A glutamate at the start of a strand lies in the thick of this binding site, which spans that strand and the helices and loops beside it. The target is an arginyl tRNA synthetase N-terminal domain-containing protein from Rhizobium, and the binder is an antibody Fv. All structures and binding changes here come from computer prediction, with nothing measured at the bench.

Target: MSVKSAALAALASAYKLNGLEAAPSVVRSTKPEFGDLQCNDMMPLAKAAGKTARELAASVATAAHHDVFEDVSVAGPGFLNFRLSNETIAQRRQLCWEIPR

Starting design: VH: EVQLVQSGAEVKKPGASVKVSCKASGYGSTTGFAHWVRQAPGQGLEWMGRILLEMGGTNYAQKFQGRVTMTRDTSISTAYMELSRLRSDDTAVYYCARRNLLYWGQGTLVTVSS VL: QSVLTQPPSVSEAPRQRVTISCSGSSSNIGSNNVHWYQQLPGKAPKLLIYYDFARAAGVSDRFSGSKSGTSASLAISGLQSEDEADYYCAAYDNSLRRWVFGGGTKLTVL

The two are predicted to dock like this:
Amino acid sequence: MSVKSAALAALASAYKLNGLEAAPSVVRSTKPEFGDLQCNDMMPLAKAAGKTARELAASVATAAHHDVFEDVSVAGPGFLNFRLSNETIAQRRQLCWEIPR
Amino acid sequence: EVQLVQSGAEVKKPGASVKVSCKASGYGSTTGFAHWVRQAPGQGLEWMGRILLEMGGTNYAQKFQGRVTMTRDTSISTAYMELSRLRSDDTAVYYCARRNLLYWGQGTLVTVSS
Amino acid sequence: QSVLTQPPSVSEAPRQRVTISCSGSSSNIGSNNVHWYQQLPGKAPKLLIYYDFARAAGVSDRFSGSKSGTSASLAISGLQSEDEADYYCAAYDNSLRRWVFGGGTKLTVL
């Protein structure tokens, strides 16, 4: 499972819990302080949700979970930032390193 | 919303071990990090470490390396923290917390006395 | 030593407003969100404010959170005697790769 598909799965679940009927989207973060992936969907979705983009982002961040992320944060007007879990990355690298018999 | 219920208070002697449980219910009860935070009497909050519930990977604060073990049993939605070689200054309330510290258990008092 | 700096105590009269500060760095408050907790004597910490500004369920609008740069503030208006508690801030720290706390602030309502 890719990091992007993990973020999209977490967002899809969180959107459903928040009554949002949009397909989630993510982009790679351009700077390390923003984490690894960013979702910019909250600004265009806010009016339909009856919330500010920051309020919607906080609600979605509370619900958006996946084992590959150790942190989901809200930045600026309502960006969601996802930071990869070293625990998951380290375990997957060990598994990939093991050679089948 | 996740709800966290911890095991009851314990009294231990120096040199013993204690294992505190934290049972979760509700949305996300088997996923993400479970954090353990303690608070000695009259003191602030001290982060001890975390366990990733899906994979079992752990990260411990340096102070507790070699004495703390965090485990989980996802079949019963329960995280565990075990602290060994107890000392009197390990007397504290031990909390579990979930979802970026948004949800906290009620705390477990561990008293270490001779 | 706590990573985030809070005043050890603050006090103010009933019905007045108080602000509790939480000072950090670019690796924590400057890059990540702040949560605020109220701890009544003998109780577990209770979430008040999350993601810098959002009030937790059941928390009065007398409580508000804000952030500027590497500092955050919890404001409590219309002070009541039941607001007497310890207040903690917390944030994720990118350098330490863990959650860090303020040392706590004891609020007294005179």

HC and LC mark the binder's heavy and light chains, each numbered sequentially. Every variant is built on and compared with the reference, the best design so far.

## Variant 1: HC 102

Q: HC Leu102 rests against target Thr62. True or false: Leu102→Ile would favor binding.

A: False; predicted binding is essentially unaffected. Ile keeps the contact, suggesting that either branched shape fits.

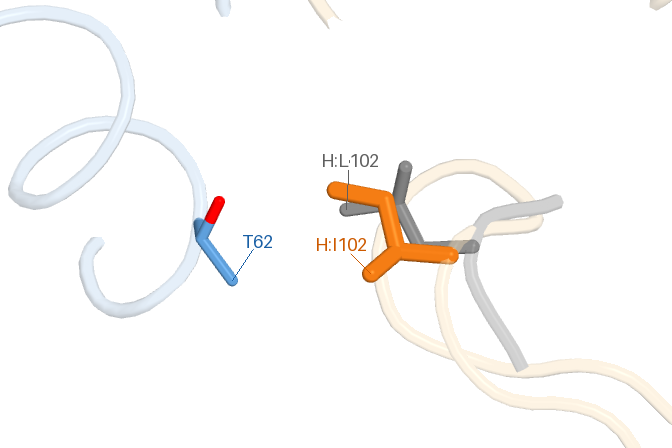
HC Leu102→Ile beside target Thr62, with the old side chain gray, the new one orange and target residues blue. Here and below, any dashes link polar atoms that lie close in one sampled model; only those that persist from model to model count as bonds in the text.

## Variant 2: HC 103 and LC 53

Q: HC Tyr103 grazes target Thr62, and LC Phe53 lies against target Arg54 and Glu55. Should Tyr103→Arg with Phe53→Tyr go forward?

A: No; the pair seems to undermine predicted binding badly. No reliable complex emerges, and either edit could be responsible.

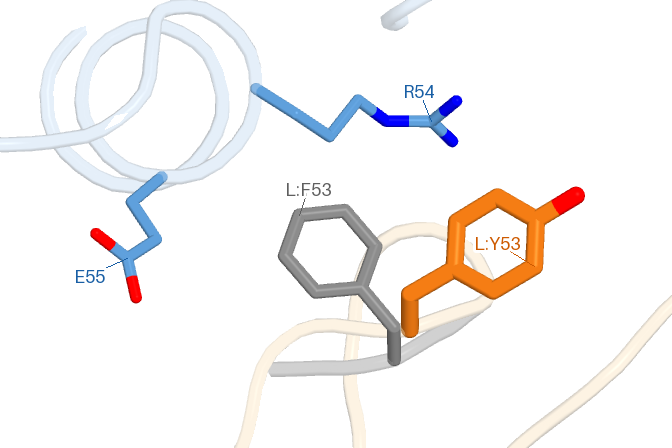
LC Phe53→Tyr with target Arg54 and Glu55.

## Variant 3: LC 53

Q: Does LC Phe53→Arg, replacing the ring beside target Arg54 and Glu55, compromise binding?

A: Yes, severely, in the prediction. The binder finds no convincing placement. Plausibly the ring suits the aliphatic stems of these helix residues, while a new positive charge repels Arg54.

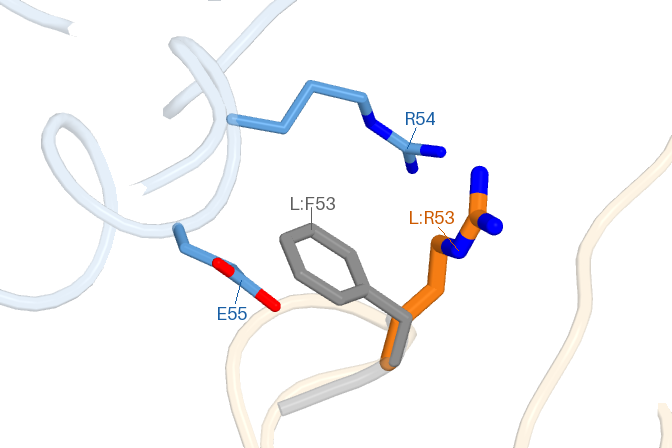
LC Phe53→Arg, laid onto the earlier pose, with target Arg54 and Glu55.

## Variant 4: LC 92

Q: LC Tyr92 hydrogen-bonds to target Glu70 and also touches Asp71 and Arg83. What happens to affinity with Tyr92→Arg?

A: Predicted affinity rises, and this becomes the reference. Arg lies along target Glu70 and Asp71 and forms a salt bridge with Glu70. A cation probably suits this acidic pair better than a neutral hydroxyl.

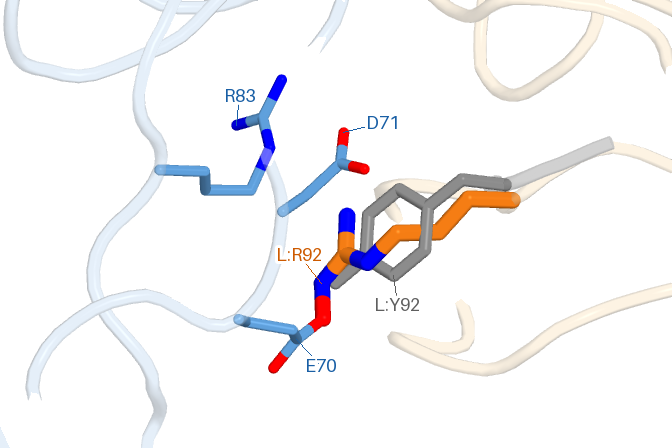
LC Tyr92→Arg with target Glu70, Asp71 and Arg83.

## Variant 5: LC 92

Q: LC Arg92 now pairs with target Glu70. Would you keep Arg92→Ser or drop it?

A: Drop it; modelled binding suffers. Ser only brushes target Glu70 and Arg83, apparently lacking both reach and charge. A new hydrogen bond from LC Asn32 to Arg83 does not compensate.

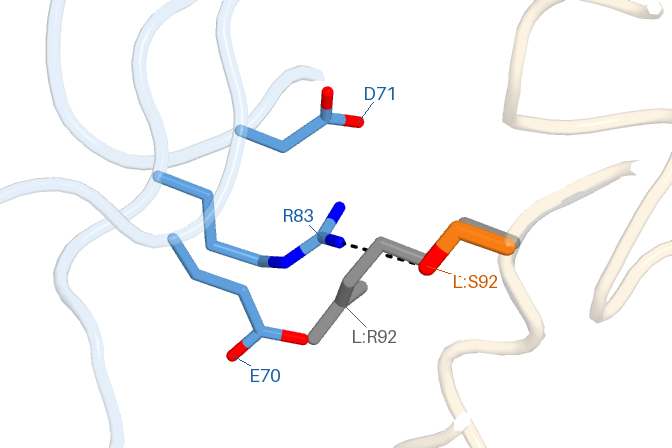
LC Arg92→Ser with target Glu70, Asp71 and Arg83.

## Variant 6: LC 31 and 33

Q: LC Ser31 skims target Glu33 and Phe34. LC Asn33 fits against target Ser73 and Val74, hydrogen-bonding to the Val74 backbone. True or false: Ser31→Ala with Asn33→Ser would favor binding.

A: False; the pair is predicted to disfavor it. Ala31 remains peripheral, while Ser33 keeps the hydrogen bond but loses the packing. This variant alone cannot separate their effects.

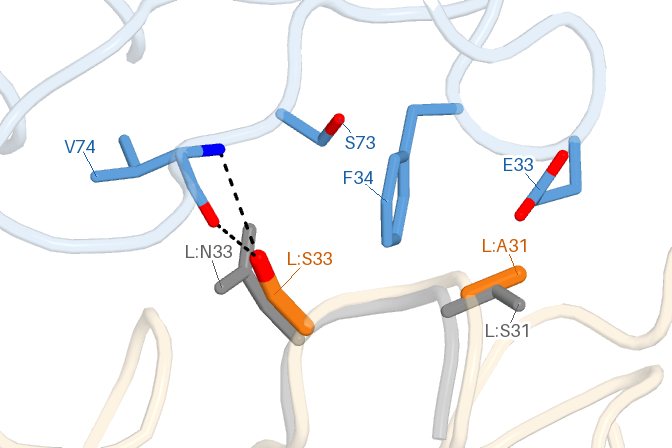
LC Ser31→Ala and Asn33→Ser with target Glu33, Phe34, Ser73 and Val74.

## Variant 7: LC 33

Q: Should LC Asn33→Ser, against target Ser73 and Val74, go forward by itself?

A: No; it lowers predicted binding even alone. Again the backbone bond survives without the packing, so Asn probably contributes through its fit to the strand as well as its polarity.

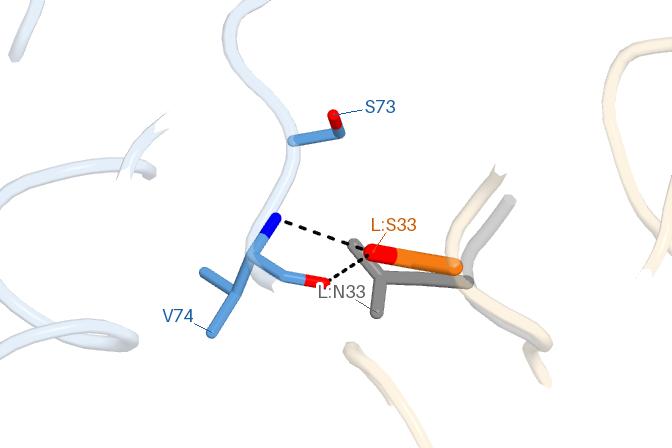
LC Asn33→Ser with target Ser73 and Val74.

## Variant 8: HC 50 and LC 33

Q: HC Arg50 makes salt bridges to target Glu70 and Glu87, and LC Asn33 holds the target's Val74 backbone. Does Arg50→Gln with Asn33→Phe compromise binding?

A: Yes, heavily, as modelled, leaving no dependable pose. Gln removes a charge, and Phe adds bulk with no side-chain hydrogen bonding. Either or both may explain the loss.

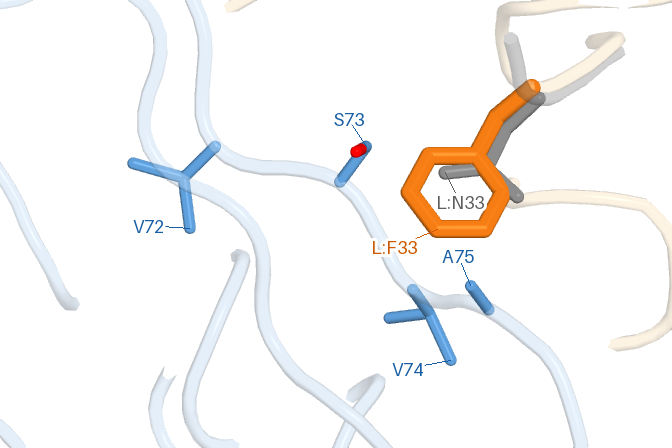
LC Asn33→Phe, laid onto the earlier pose, with target Val72, Ser73, Val74 and Ala75.

## Variant 9: HC 53 and 99

Q: HC Leu53 has no consistent target contact, while HC Arg99 touches and hydrogen-bonds to target His65. What happens to affinity with Leu53→Met and Arg99→Phe?

A: Computed affinity rises, and both edits enter the reference. Met53 still makes no lasting contact, and Phe99 lightly touches target Thr62, Ala63 and His65. The binder resettles, bringing HC Phe33 and Leu52 against His65, while HC Arg50 trades its Glu70 salt bridge for a bond to that residue's backbone. The new seating may explain the gain, but neither edit can be credited alone.

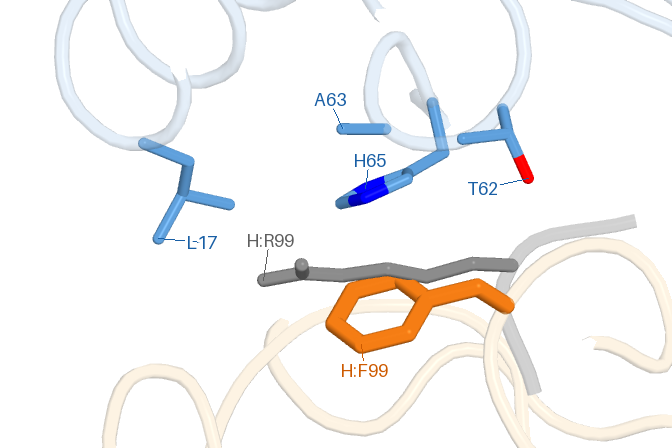
HC Arg99→Phe, with the old binder laid onto the new pose, near target Leu17, Thr62, Ala63 and His65.

## Variant 10: HC 54

Q: HC Glu54 just reaches target His65. Would you keep Glu54→Leu or drop it?

A: Either way; predicted binding hardly moves, so the reference stands. In a changed pose, Leu touches target Asp67 and bonds to it through its own backbone. HC Tyr27 gains helix contacts as contacts with target His65 are lost, perhaps an even trade.

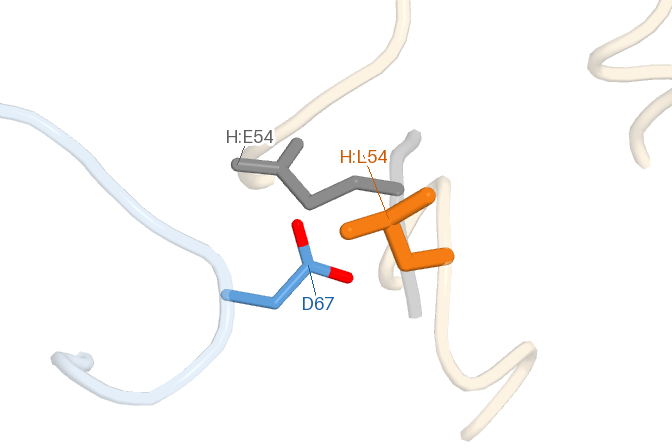
HC Glu54→Leu, with the old binder laid onto the new pose, beside target Asp67.

## Variant 11: LC 92

Q: LC Arg92 retains its salt bridge to target Glu70. True or false: in this newer reference, Arg92→Tyr would favor binding.

A: False; predicted binding drops sharply. Tyr hydrogen-bonds to target Glu70 and touches Asp71, but the binder moves and loses HC contacts with target His65. With Ser also inferior, charge looks like the important property here.

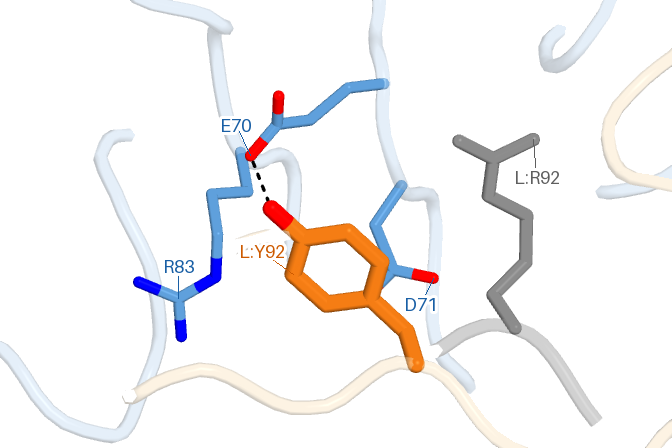
LC Arg92→Tyr with target Glu70, Asp71 and Arg83.

## Variant 12: LC 51

Q: LC Tyr51 covers target Ala58, Ala61, Thr62 and Val74, and hydrogen-bonds to the Thr62 backbone. Should Tyr51→Phe go forward?

A: It is optional; modelled binding seems unaffected, and the reference keeps Tyr. Phe loses Thr62 but still covers the other hydrophobic residues, so the hydroxyl appears dispensable.

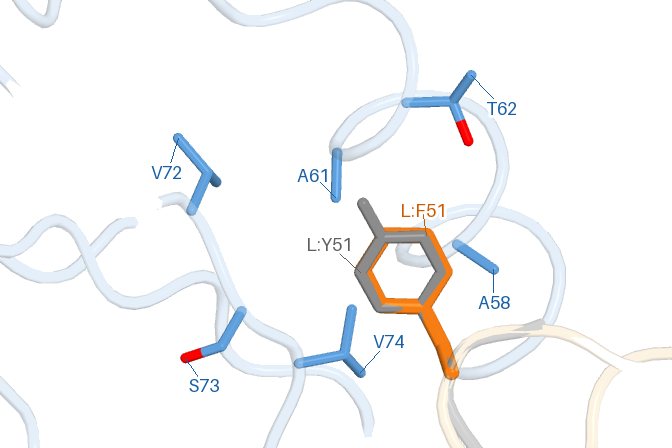
LC Tyr51→Phe with target Ala58, Ala61, Thr62 and Val72 to Val74.

## Variant 13: LC 51

Q: Does LC Tyr51→Val, at the same patch around target Ala61 and Val74, compromise binding?

A: Yes, the predicted loss is large, and no credible complex forms. Val is hydrophobic but probably too short to span helix and strand as either aromatic ring does.

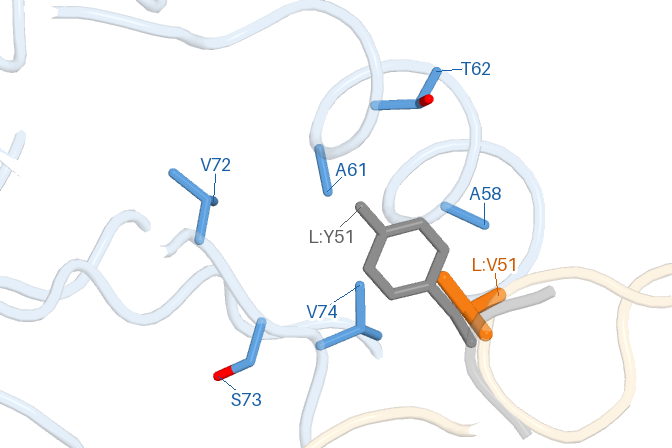
LC Tyr51→Val, laid onto the earlier pose, with target Ala58, Ala61, Thr62 and Val72 to Val74.

## Variant 14: HC 31 and 50

Q: HC Thr31 grazes target Leu17, and HC Arg50 hydrogen-bonds to the target's Glu70 backbone. What happens to affinity with Thr31→Ile and Arg50→Leu?

A: Predicted affinity falls. The binder repositions, with Ile31 brushing target His65 and Asp67 and Leu50 disengaged. Losing a cation near the acids is a plausible cause, though the edits are not tested separately.

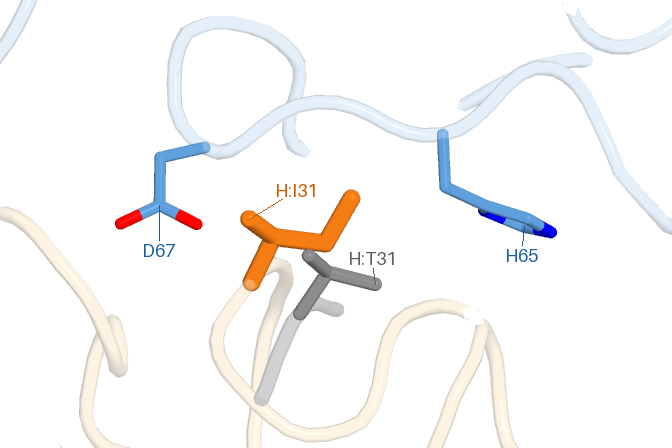
HC Thr31→Ile, with the old binder laid onto the new pose, near target His65 and Asp67.

## Variant 15: HC 33

Q: HC Phe33 leans on target His65. Would you keep Phe33→Leu or drop it?

A: Keep it; predicted binding improves, giving a new reference. Leu settles against target Glu70, and HC Tyr27 meets target Ser13 and Ala63. The smaller side chain may allow better seating. Those Tyr27 contacts brought no net gain in variant 10, however, so they are not the whole explanation.

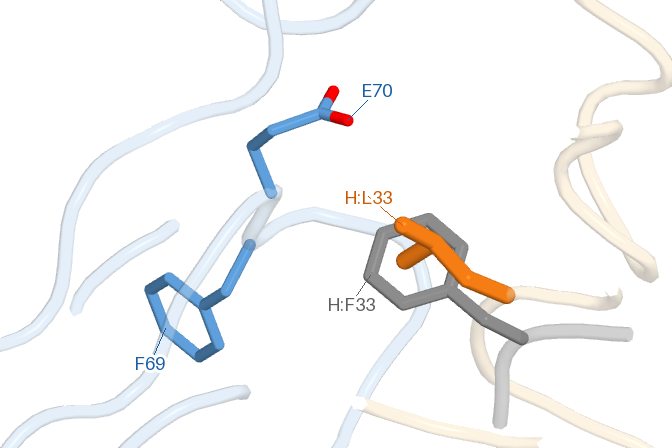
HC Phe33→Leu, with the old binder laid onto the new pose, beside target Phe69 and Glu70.

## Variant 16: HC 52 and 58

Q: HC Leu52 rests on target Glu87, which HC Thr58 only skims. True or false: Leu52→Glu with Thr58→Arg would favor binding.

A: False; computed binding is about level, and the reference stays. Glu52 touches target Asp67 and Glu87 and hydrogen-bonds to Ser85, while Arg58 finds no regular partner. The new bond may offset an acid's cost among acids.

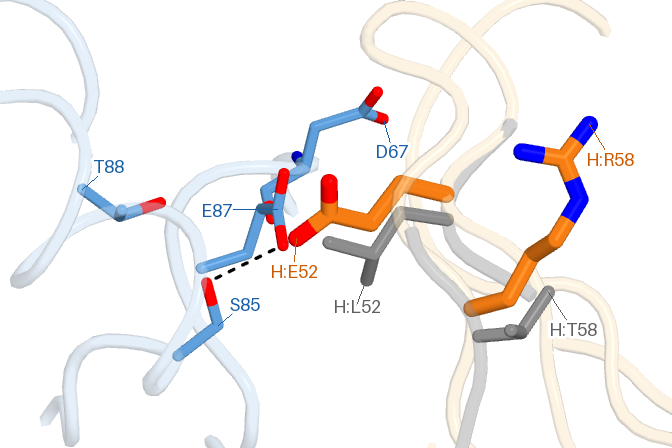
HC Leu52→Glu and Thr58→Arg with target Asp67, Ser85, Glu87 and Thr88.

## Variant 17: HC 52

Q: Should HC Leu52→Lys, next to target Glu87, go forward?

A: It is optional; predicted binding holds steady, and the reference keeps Leu. Lys hydrogen-bonds to target Ser85, Thr88 and the Asp67 backbone, but HC Thr31 loses a bond to Asp67. With Leu, Glu and Lys all tolerated, this position seems fairly indifferent to charge.

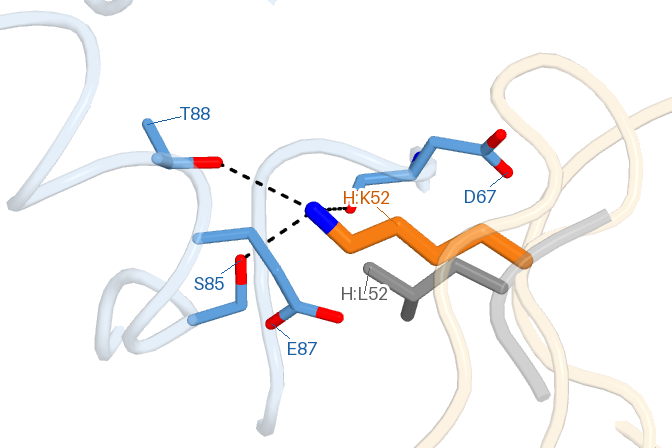
HC Leu52→Lys with target Asp67, Ser85, Glu87 and Thr88.

## What the target wants

The best design is variant 15, carrying HC Phe33→Leu, Leu53→Met and Arg99→Phe, plus LC Tyr92→Arg. It is predicted to bind far better than the start, with a confidently modelled interface.

Final design: VH: EVQLVQSGAEVKKPGASVKVSCKASGYGSTTGLAHWVRQAPGQGLEWMGRILMEMGGTNYAQKFQGRVTMTRDTSISTAYMELSRLRSDDTAVYYCARFNLLYWGQGTLVTVSS VL: QSVLTQPPSVSEAPRQRVTISCSGSSSNIGSNNVHWYQQLPGKAPKLLIYYDFARAAGVSDRFSGSKSGTSASLAISGLQSEDEADYYCAARDNSLRRWVFGGGTKLTVL

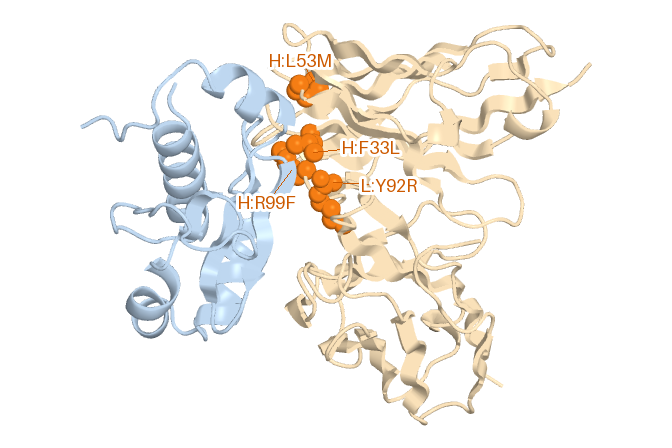
The whole final complex, with the target pale blue, the binder pale orange and side chains that differ from the start as orange spheres.

The predictions favor positive charge around target Glu70. The clearest case is Arg at LC 92. HC Arg50, which bridges target Glu70 and Glu87 in the final model, also looks worth keeping, although it is never edited alone. Beside these acids, Leu does better than Phe at HC 33.

They also favor rings along the target helix: Tyr or Phe at LC 51 over Ala58, Ala61 and the neighboring Val74, and Phe at LC 53 against Arg54 and Glu55. Asn at LC 33 supplies both fit and a backbone bond on the target strand. HC Phe99, by target His65, is supported only in company with HC Met53.

HC 52, 54 and 102 tolerate the edits tried, and extra hydrogen bonds there bring no predicted gain. The models argue against Ser or Tyr at LC 92, Ser at LC 33, Val at LC 51 and Arg at LC 53.